Mutating a minibinder against bacterial cytochrome c

The target is a bacterial cytochrome c: MKYGKLAAAAGLMLALAASHSMGQIQKGKTRPLETKVWMKAVNQNHCGALAKQLKEGITDDKGWADAAMHAQMLSESGHVLMADGRCPDKVWADAAKQLREASEATLASVTAKNLDKARTDFQNVLASCKGCHSVHRKK

Starting minibinder: SNHLDDDEIFDIALDTFFATLRAVKRAEGEEEEEEEEGIYSNVSPKALDKGLDAFLTAMKVLKAAQ

Predicted structure:
């Protein structure tokens, strides 16, 4: 009765399942919002739009207001990503904090109509995305 | 897979942005920075402009190829 291989295989399968779960974007525990839905609708959408504005330049009040809205939504995303048990570890928490802080800095810069500073602050927004994704999405 | 979803396209665009920042910093004579940490400080306006262009181009080209 030597089923050590079976016990080891079962333990490995449980460990792999746990690793697989932690390697994916976390889902809400009680609220129906899936974190990956939020990532697409908010993070990708507003990052893309803001990147376009900052690359092309902003020349009118509507453009600056739109940029401020994108930065506000990205800042709020840093709160949503921590809510409802979505945060699995410190890397995620640090990335969410960086997202909030960099988005708030970007908001201040676009409110001041300072394009060069907004571009620098937005780089830190993108860095927060990459920092989390390098750990919590498949490479 | 030949089909990239929007999440994969965004990740490639992120990688492209930072790869471009690294390439421009090297062309400007910057030394060996710690990989991703060193890139987030003292990035020149030229590097940011080229990085944003590369990011947007990757998004546009990859989405059009789907």
């Amino acid at each position: 009765m030597k089923y050590g291989k079976l016990a080891a295989a079962a333990g490995l399968m449980l460990a792999l399942a746990a690793s697989h779960s932690m390697g994916q974007i976390q889902k809400g525990k009680t609220r129906p919002l899936e974190t990956k839905v939020w990532m697409k609708a908010v993070n990708q959408n507003h990052c893309g739009a803001l990147a376009k504005q900052l690359k092309e330049g902003i020349t009118d009040d509507k453009g600056w207001a739109d940029a401020a809205m994108h930065a506000q939504m990205l800042s709020e995303s840093g709160h949503v990503l921590m809510a409802d048990g979505r945060c699995p570890d410190k890397v995620w928490a640090d990335a969410a904090k960086q997202l909030r802080e960099a988005s708030e800095a970007t908001l201040a810069s676009v409110t001041a109509k300072n394009l060069d500073k907004a571009r620098t602050d937005f780089q830190n927004v993108l860095a927060s995305c990459k920092g989390c994704h390098s750990v919590h999405r498949k490479k | 897979s030949n089909h990239l979803d929007d999440d994969e396209i965004f990740d490639i665009a992120l990688d492209t942005f930072f790869a471009t920042l690294r390439a421009v910093k090297r062309a400007e004579g910057e030394e060996e920075e710690e990989e991703e940490e060193g890139i987030y400080s003292n990035v020149s306006p030229k590097a940011l402009d080229k990085g944003l262009d590369a990011f947007l181009t990757a998004m546009k080209v990859l989405k059009a190829a789907q």

All structures and binding effects described here come from computer prediction, not from laboratory measurement.

Problem, step 1. The binder's loop residue Glu37 has no steady contact with the target. How would you characterise the impact of E37N on the bound state?

Solution. Its predicted stability is essentially unaltered. Asn37 hydrogen-bonds to the target's Gln98, but such a bond may do little more than replace one with water. The starting design remains the best design so far.

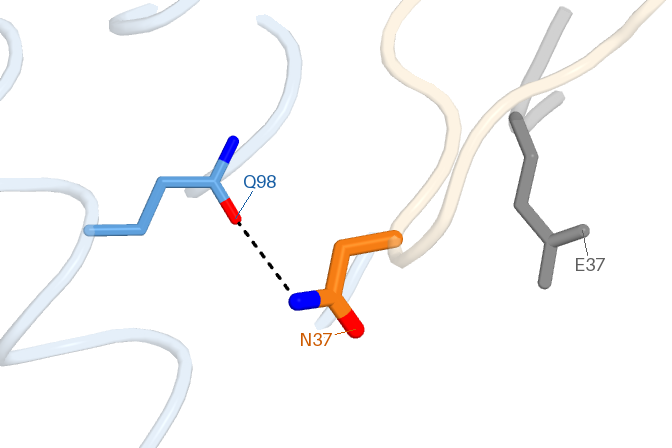
E37N beside target Gln98, with the old binder overlaid on the new pose; in close-ups the old side chain is gray, the new one orange and target residues blue. Throughout, dashed lines are the polar contacts of just the one model drawn; a bond that most other predictions lack is treated as absent in the text.

Problem, step 2. Phe10, in the binder's first helix, rests against the target's Gln44, Cys47 and His133. Does F10L make the binder bind better?

Solution. No, predicted binding is far worse, and the mutation is dropped. The variant cannot be placed reliably on the target. Leucine is also hydrophobic, so the ring's size and flat shape probably matter.

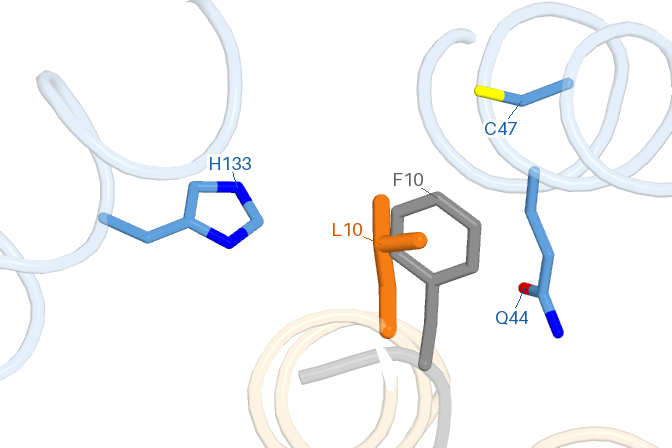
F10L with target Gln44, Cys47 and His133.

Problem, step 3. Pro45, in the binder's second helix, makes no lasting target contact. If we swap in P45K, does the binder hold on any differently?

Solution. Yes, it is predicted to hold on better. Lys45 forms a salt bridge with the target's Asp116, a likely source of the gain. The binder's Asp49 also pairs with target Arg119, and its Phe10 reaches target Cys129. This becomes the best design so far.

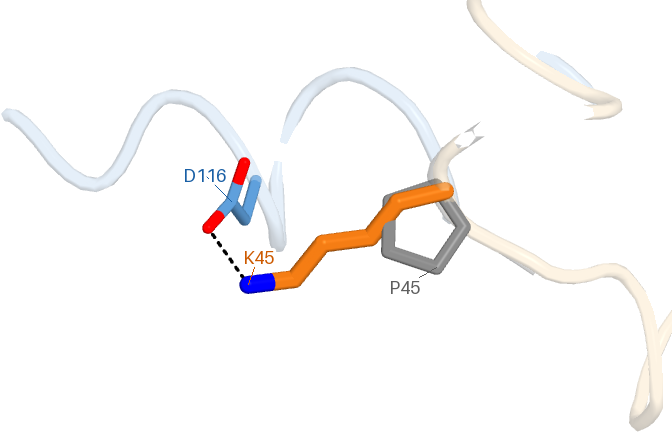
P45K with target Asp116.

Problem, step 4. Leu48, in the binder's second helix, lies against the target's Arg119, Thr120 and Gln123. What does L48F do to the bound state?

Solution. The modelled complex is strongly destabilised, so leucine stays. Phe48 still meets Arg119 and Gln123 but loses Thr120, and the binder's distant Asp7 comes away from target Arg137. The bulkier ring may shift the whole binder.

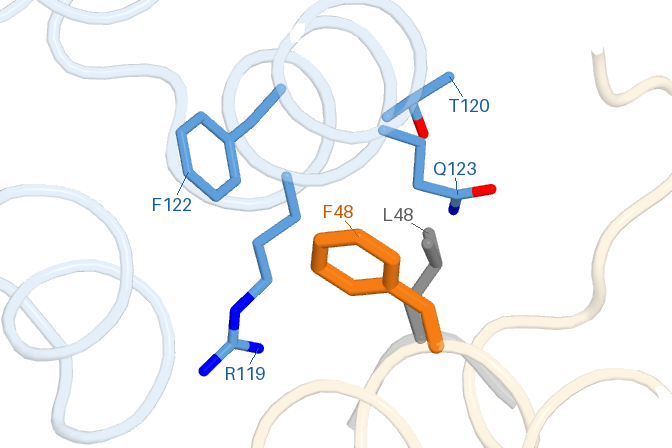
L48F with target Arg119, Thr120, Phe122 and Gln123.

Problem, step 5. Leu52, in the binder's second helix, nestles among the target's Ala51, Leu54, Lys55, Arg119 and Phe122. Does L52I improve binding?

Solution. No, it is predicted to bind worse and is set aside. Ile52 loses Leu54 and Phe122. Isoleucine has the same atoms as leucine but branches nearer the backbone, which probably keeps it from filling this hydrophobic pocket.

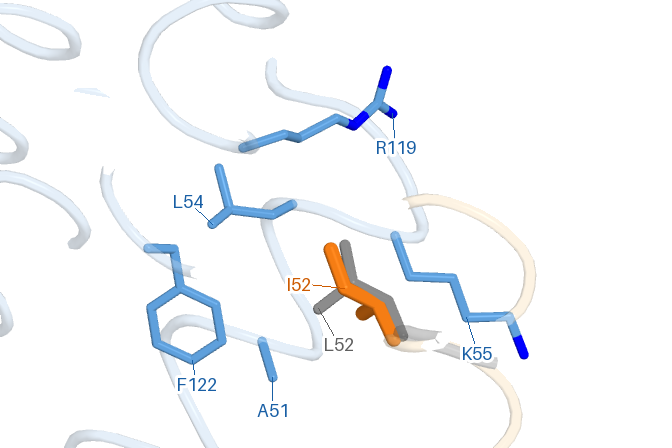
L52I with target Ala51, Leu54, Lys55, Arg119 and Phe122.

Problem, step 6. A helical turn further on, the binder's Leu56 touches the target's Ala51, Lys52 and Lys55. With L56V swapped in, does the binder's hold change?

Solution. Yes, the predicted hold is better. Val56 keeps Ala51 and Lys52 while letting go of Lys55. The contacts do not explain the gain, though a shorter side chain may sit more easily here. L56V joins P45K in the best design so far.

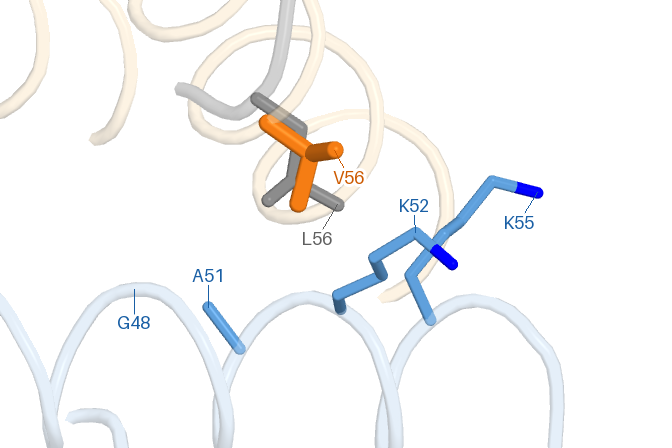
L56V with target Gly48, Ala51, Lys52 and Lys55.

Problem, step 7. Asp11, in the binder's first helix, hydrogen-bonds to the target's His133 and forms a salt bridge with its Arg137. How does D11H affect the bound state?

Solution. It is predicted to be destabilised, so aspartate is kept. His11 only grazes His133, and the binder's Asp7 loses a backbone hydrogen bond with Arg137. A larger, mostly uncharged ring seems a poor substitute beside these polar groups.

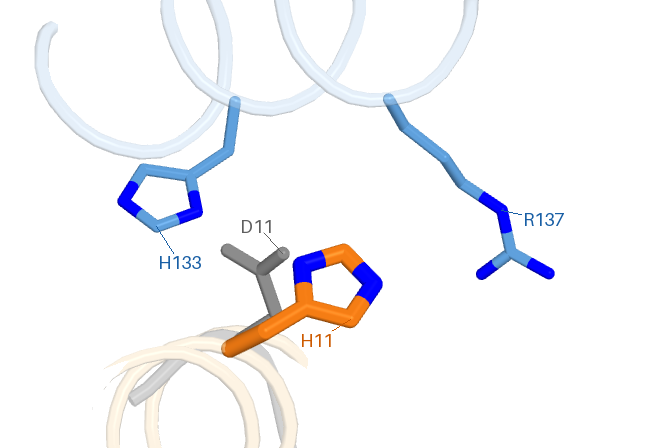
D11H with target His133 and Arg137.

Problem, step 8. Leu14, in the binder's first helix, sits against the target's Leu126, Cys129 and Lys130. Does L14T make for better binding?

Solution. No, computed binding falls sharply, and the mutation is discarded. Thr14 reaches only Leu126. Shorter and more polar, threonine probably leaves part of this patch unfilled.

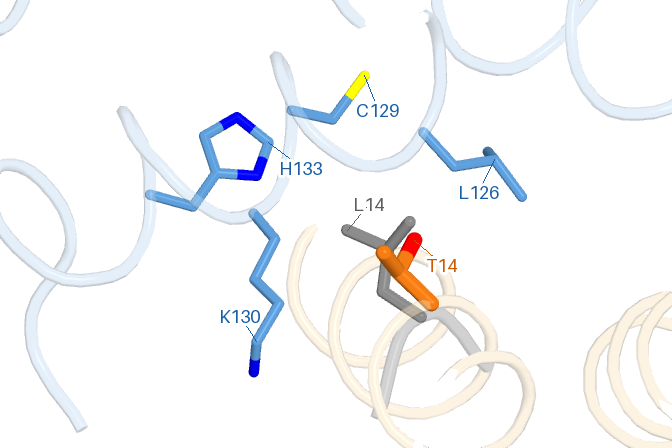
L14T with target Leu126, Cys129, Lys130 and His133.

Problem, step 9. Phe55, in the binder's second helix, contacts the target's Ala51 and Leu126. If we swap in F55I, does the binder hold on differently?

Solution. Yes, its predicted hold weakens, so phenylalanine stays. Ile55 retains Leu126 but loses Ala51, and the binder's Leu21 leaves target Gln123. The ring appears to span a gap too wide for isoleucine.

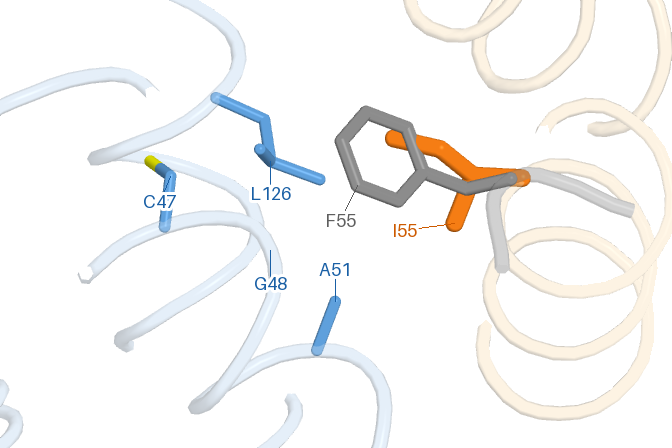
F55I with target Cys47, Gly48, Ala51 and Leu126.

Problem, step 10. The binder's Leu14 still lies against the target's Leu126, Cys129 and Lys130. How would you characterise the impact of L14A on the bound state?

Solution. It is greatly destabilised in the prediction, and leucine is retained. No dependable bound arrangement emerges. Alanine has no polar side-chain group, so this result and L14T together suggest that the position needs hydrophobic bulk.

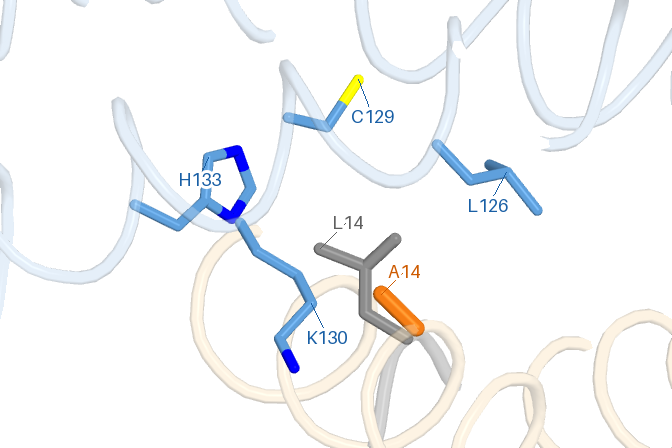
L14A with target Leu126, Cys129, Lys130 and His133.

Problem, step 11. The binder's loop residue Val43 just brushes the target's Gln123. Does V43N help it bind?

Solution. No, predicted binding is worse, and valine stays. Asn43 gains a hydrogen bond to Gln123, while the binder's Asp7 loses its backbone bond with target Arg137. The new bond may not repay the cost of taking polar groups out of water.

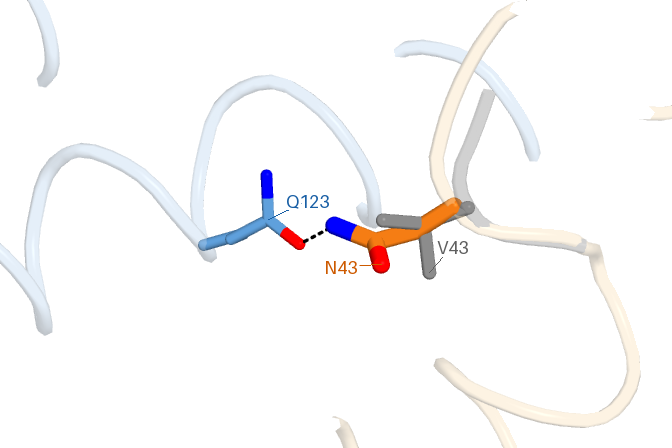
V43N with target Gln123.

Problem, step 12. Phe17, in the binder's first helix, covers the target's Gln123 and Leu126. Does swapping in F17D change the binder's hold?

Solution. Yes, it is predicted to lose hold badly, and the mutation is rejected. The variant finds no convincing position on the target. Removing the ring and putting a charge beside hydrophobic Leu126 are probably both costly.

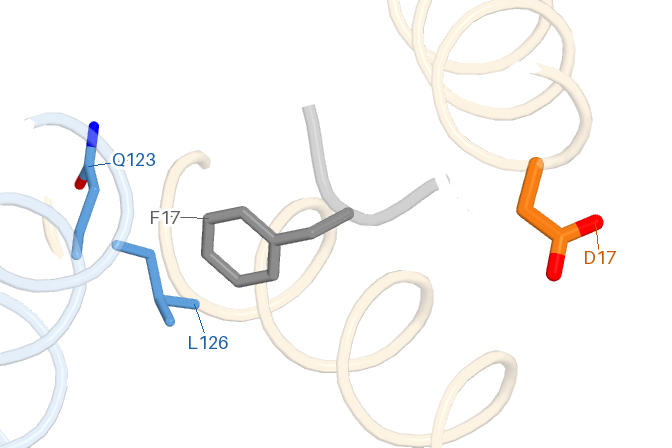
F17D with target Gln123 and Leu126, the variant overlaid on the earlier design's pose.

Problem, step 13. The binder's loop residue Tyr40 makes only glancing contact with the target's Gln123 and Asn124. What is the impact of Y40I on the bound state?

Solution. It is predicted to be stabilised. Ile40 makes a backbone hydrogen bond with Gln123. The binder's Glu37 gains one with target Gln98, its Ile39 meets target Asn124, and its Phe18 takes up contact with Gln123 as its Leu48 loses it. A smaller aliphatic side chain may let the loop settle against the target. The best design so far now carries P45K, L56V and Y40I.

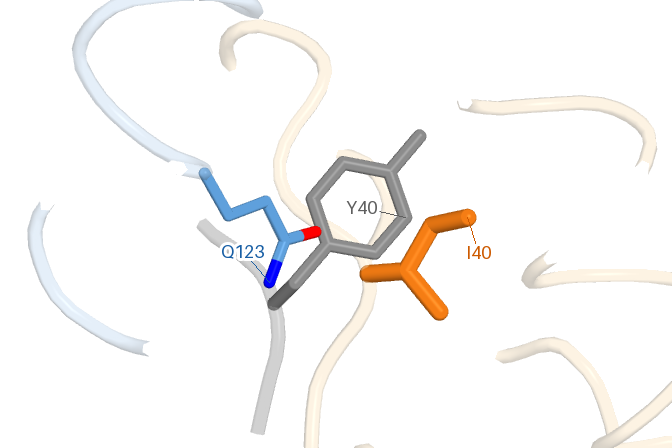
Y40I with target Gln123.

Problem, step 14. Met59, in the binder's second helix, has no consistent target contact. Does M59L make the binder bind better?

Solution. No, it is expected to bind worse, so methionine stays. Leu59 lightly touches the target's Gly48, and the binder's Phe18 loses target Gln123. These small changes offer no clear explanation.

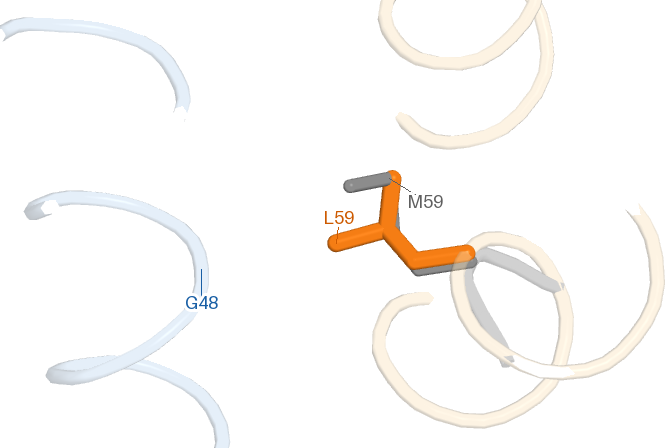
M59L with target Gly48.

Problem, step 15. The binder's Leu52 occupies the pocket formed by the target's Ala51, Leu54, Lys55, Arg119 and Phe122. If we swap in L52N, is the hold any different?

Solution. Yes, the modelled hold is far weaker, and leucine is kept. Asn52 touches only Lys55. Its polar amide presumably suits the pocket even less than isoleucine, which at least stays hydrophobic.

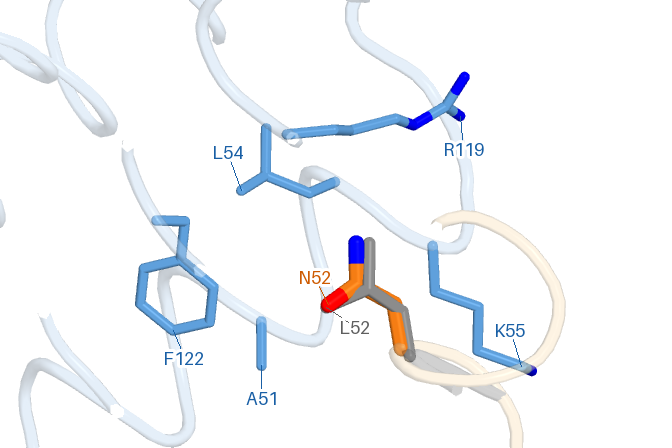
L52N with target Ala51, Leu54, Lys55, Arg119 and Phe122.

Problem, step 16. Ile40, in the binder's loop, has a backbone hydrogen bond with the target's Gln123. How does I40L affect the bound state?

Solution. Predicted stability is about the same, and isoleucine stays. Leu40 merely skims Gln123, and the bond from binder Glu37 to target Gln98 disappears too. The gain in step 13 may therefore owe more to replacing tyrosine with an aliphatic residue than to either hydrogen bond.

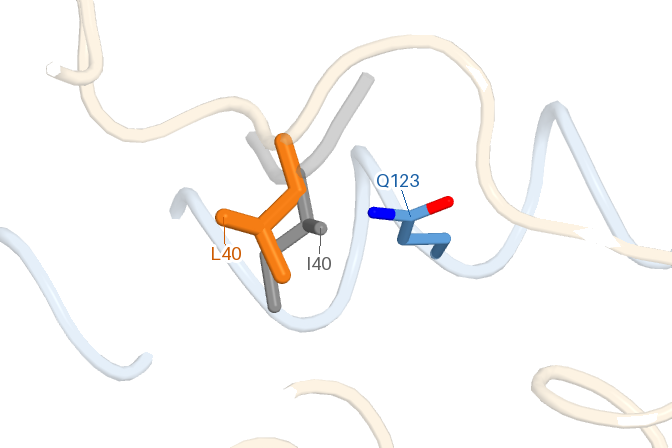
I40L with target Gln123.

Problem, step 17. Asp15, in the binder's first helix, forms a salt bridge with the target's Lys130. Does D15K improve binding?

Solution. No, predicted binding stays about the same, and the mutation is not adopted. Lys15 finds no steady partner. The binder's Asp11 also loses its bonds to target His133 and Arg137, while its Asp5 pairs with Arg137, perhaps compensating. The bridge to Lys130 seems dispensable.

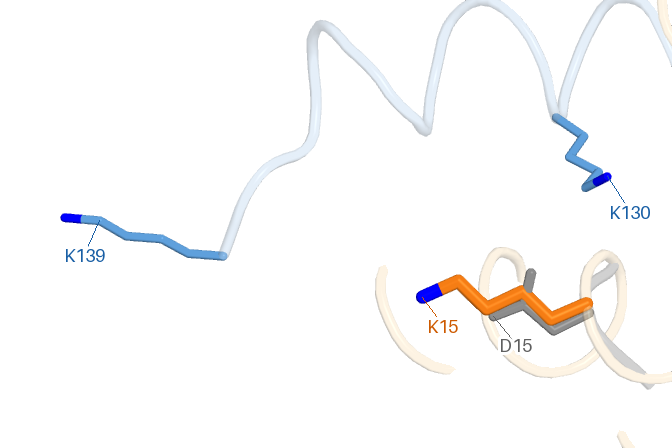
D15K with target Lys130 and Lys139.

Problem, step 18. The binder's loop residue Gly38 is in faint contact with the target's Ala127. With G38H swapped in, does the binder hold on differently?

Solution. Not really; the predicted hold is much as before, so glycine remains. His38 makes no lasting target contact and may simply face the solvent. Contacts with target Gln123 shift from the binder's first helix to its loop and second helix, with little net effect.

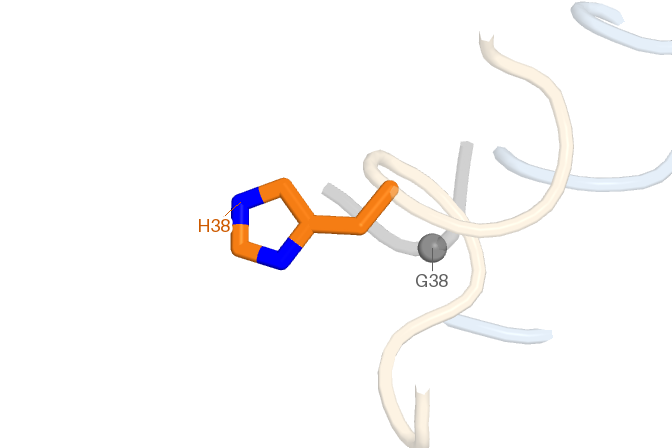
G38H, with the old binder overlaid on the new pose and no target residue near enough to draw.

Problem, step 19. The binder's loop residue Ile39 leans on the target's Asn124. How would you characterise the impact of I39N on the bound state?

Solution. The computed complex is destabilised, and isoleucine is kept. Asn39 has no steady target contact, and the binder's Glu37 loses its backbone bond with target Gln98. The nonpolar side chain probably helps hold this stretch of loop in place.

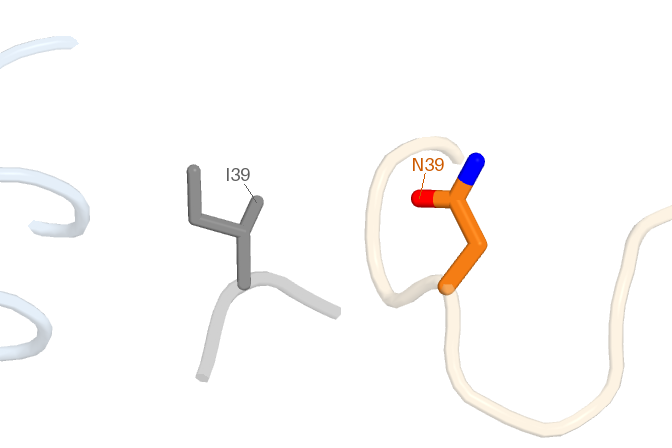
I39N, with the old binder overlaid on the new pose and no target residue near enough to draw.

The best design overall comes from step 13 and carries Y40I, P45K and L56V. It is predicted to bind far better than the starting design, and its interface is modelled with confidence.

Final minibinder: SNHLDDDEIFDIALDTFFATLRAVKRAEGEEEEEEEEGIISNVSKKALDKGLDAFVTAMKVLKAAQ

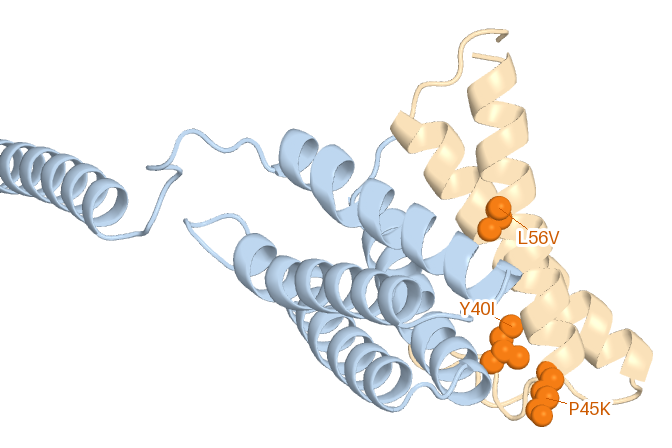
The whole final complex, with the target pale blue, the binder pale orange and the side chains changed by Y40I, P45K and L56V as orange spheres.

Against this target, the predictions favor a closely fitted hydrophobic core. On the binder's first helix, that means Phe10 against target Cys47 and His133, with Leu14 and Phe17 around target Leu126. On its second helix, it means Leu48 by target Arg119 and Thr120, Leu52 reaching target Leu54 and Phe122, and Phe55 spanning target Ala51 and Leu126. At binder position 56, valine is favored over leucine.

Around that core, the predictions favor Lys45 opposite target Asp116, and Asp11 over histidine near target His133 and Arg137. In the binder's loop they favor nonpolar residues: Ile39, isoleucine or leucine at 40, and Val43. Binder positions 15, 37 and 38 tolerate the substitutions tried.

The changes to avoid, by these predictions, are shrinking binder positions 10, 14, 17 or 55, putting a ring at 48, altering the branching or polarity at 52, placing asparagine at 39 or 43, and replacing Met59 with leucine. An added hydrogen bond is not enough by itself to improve predicted binding.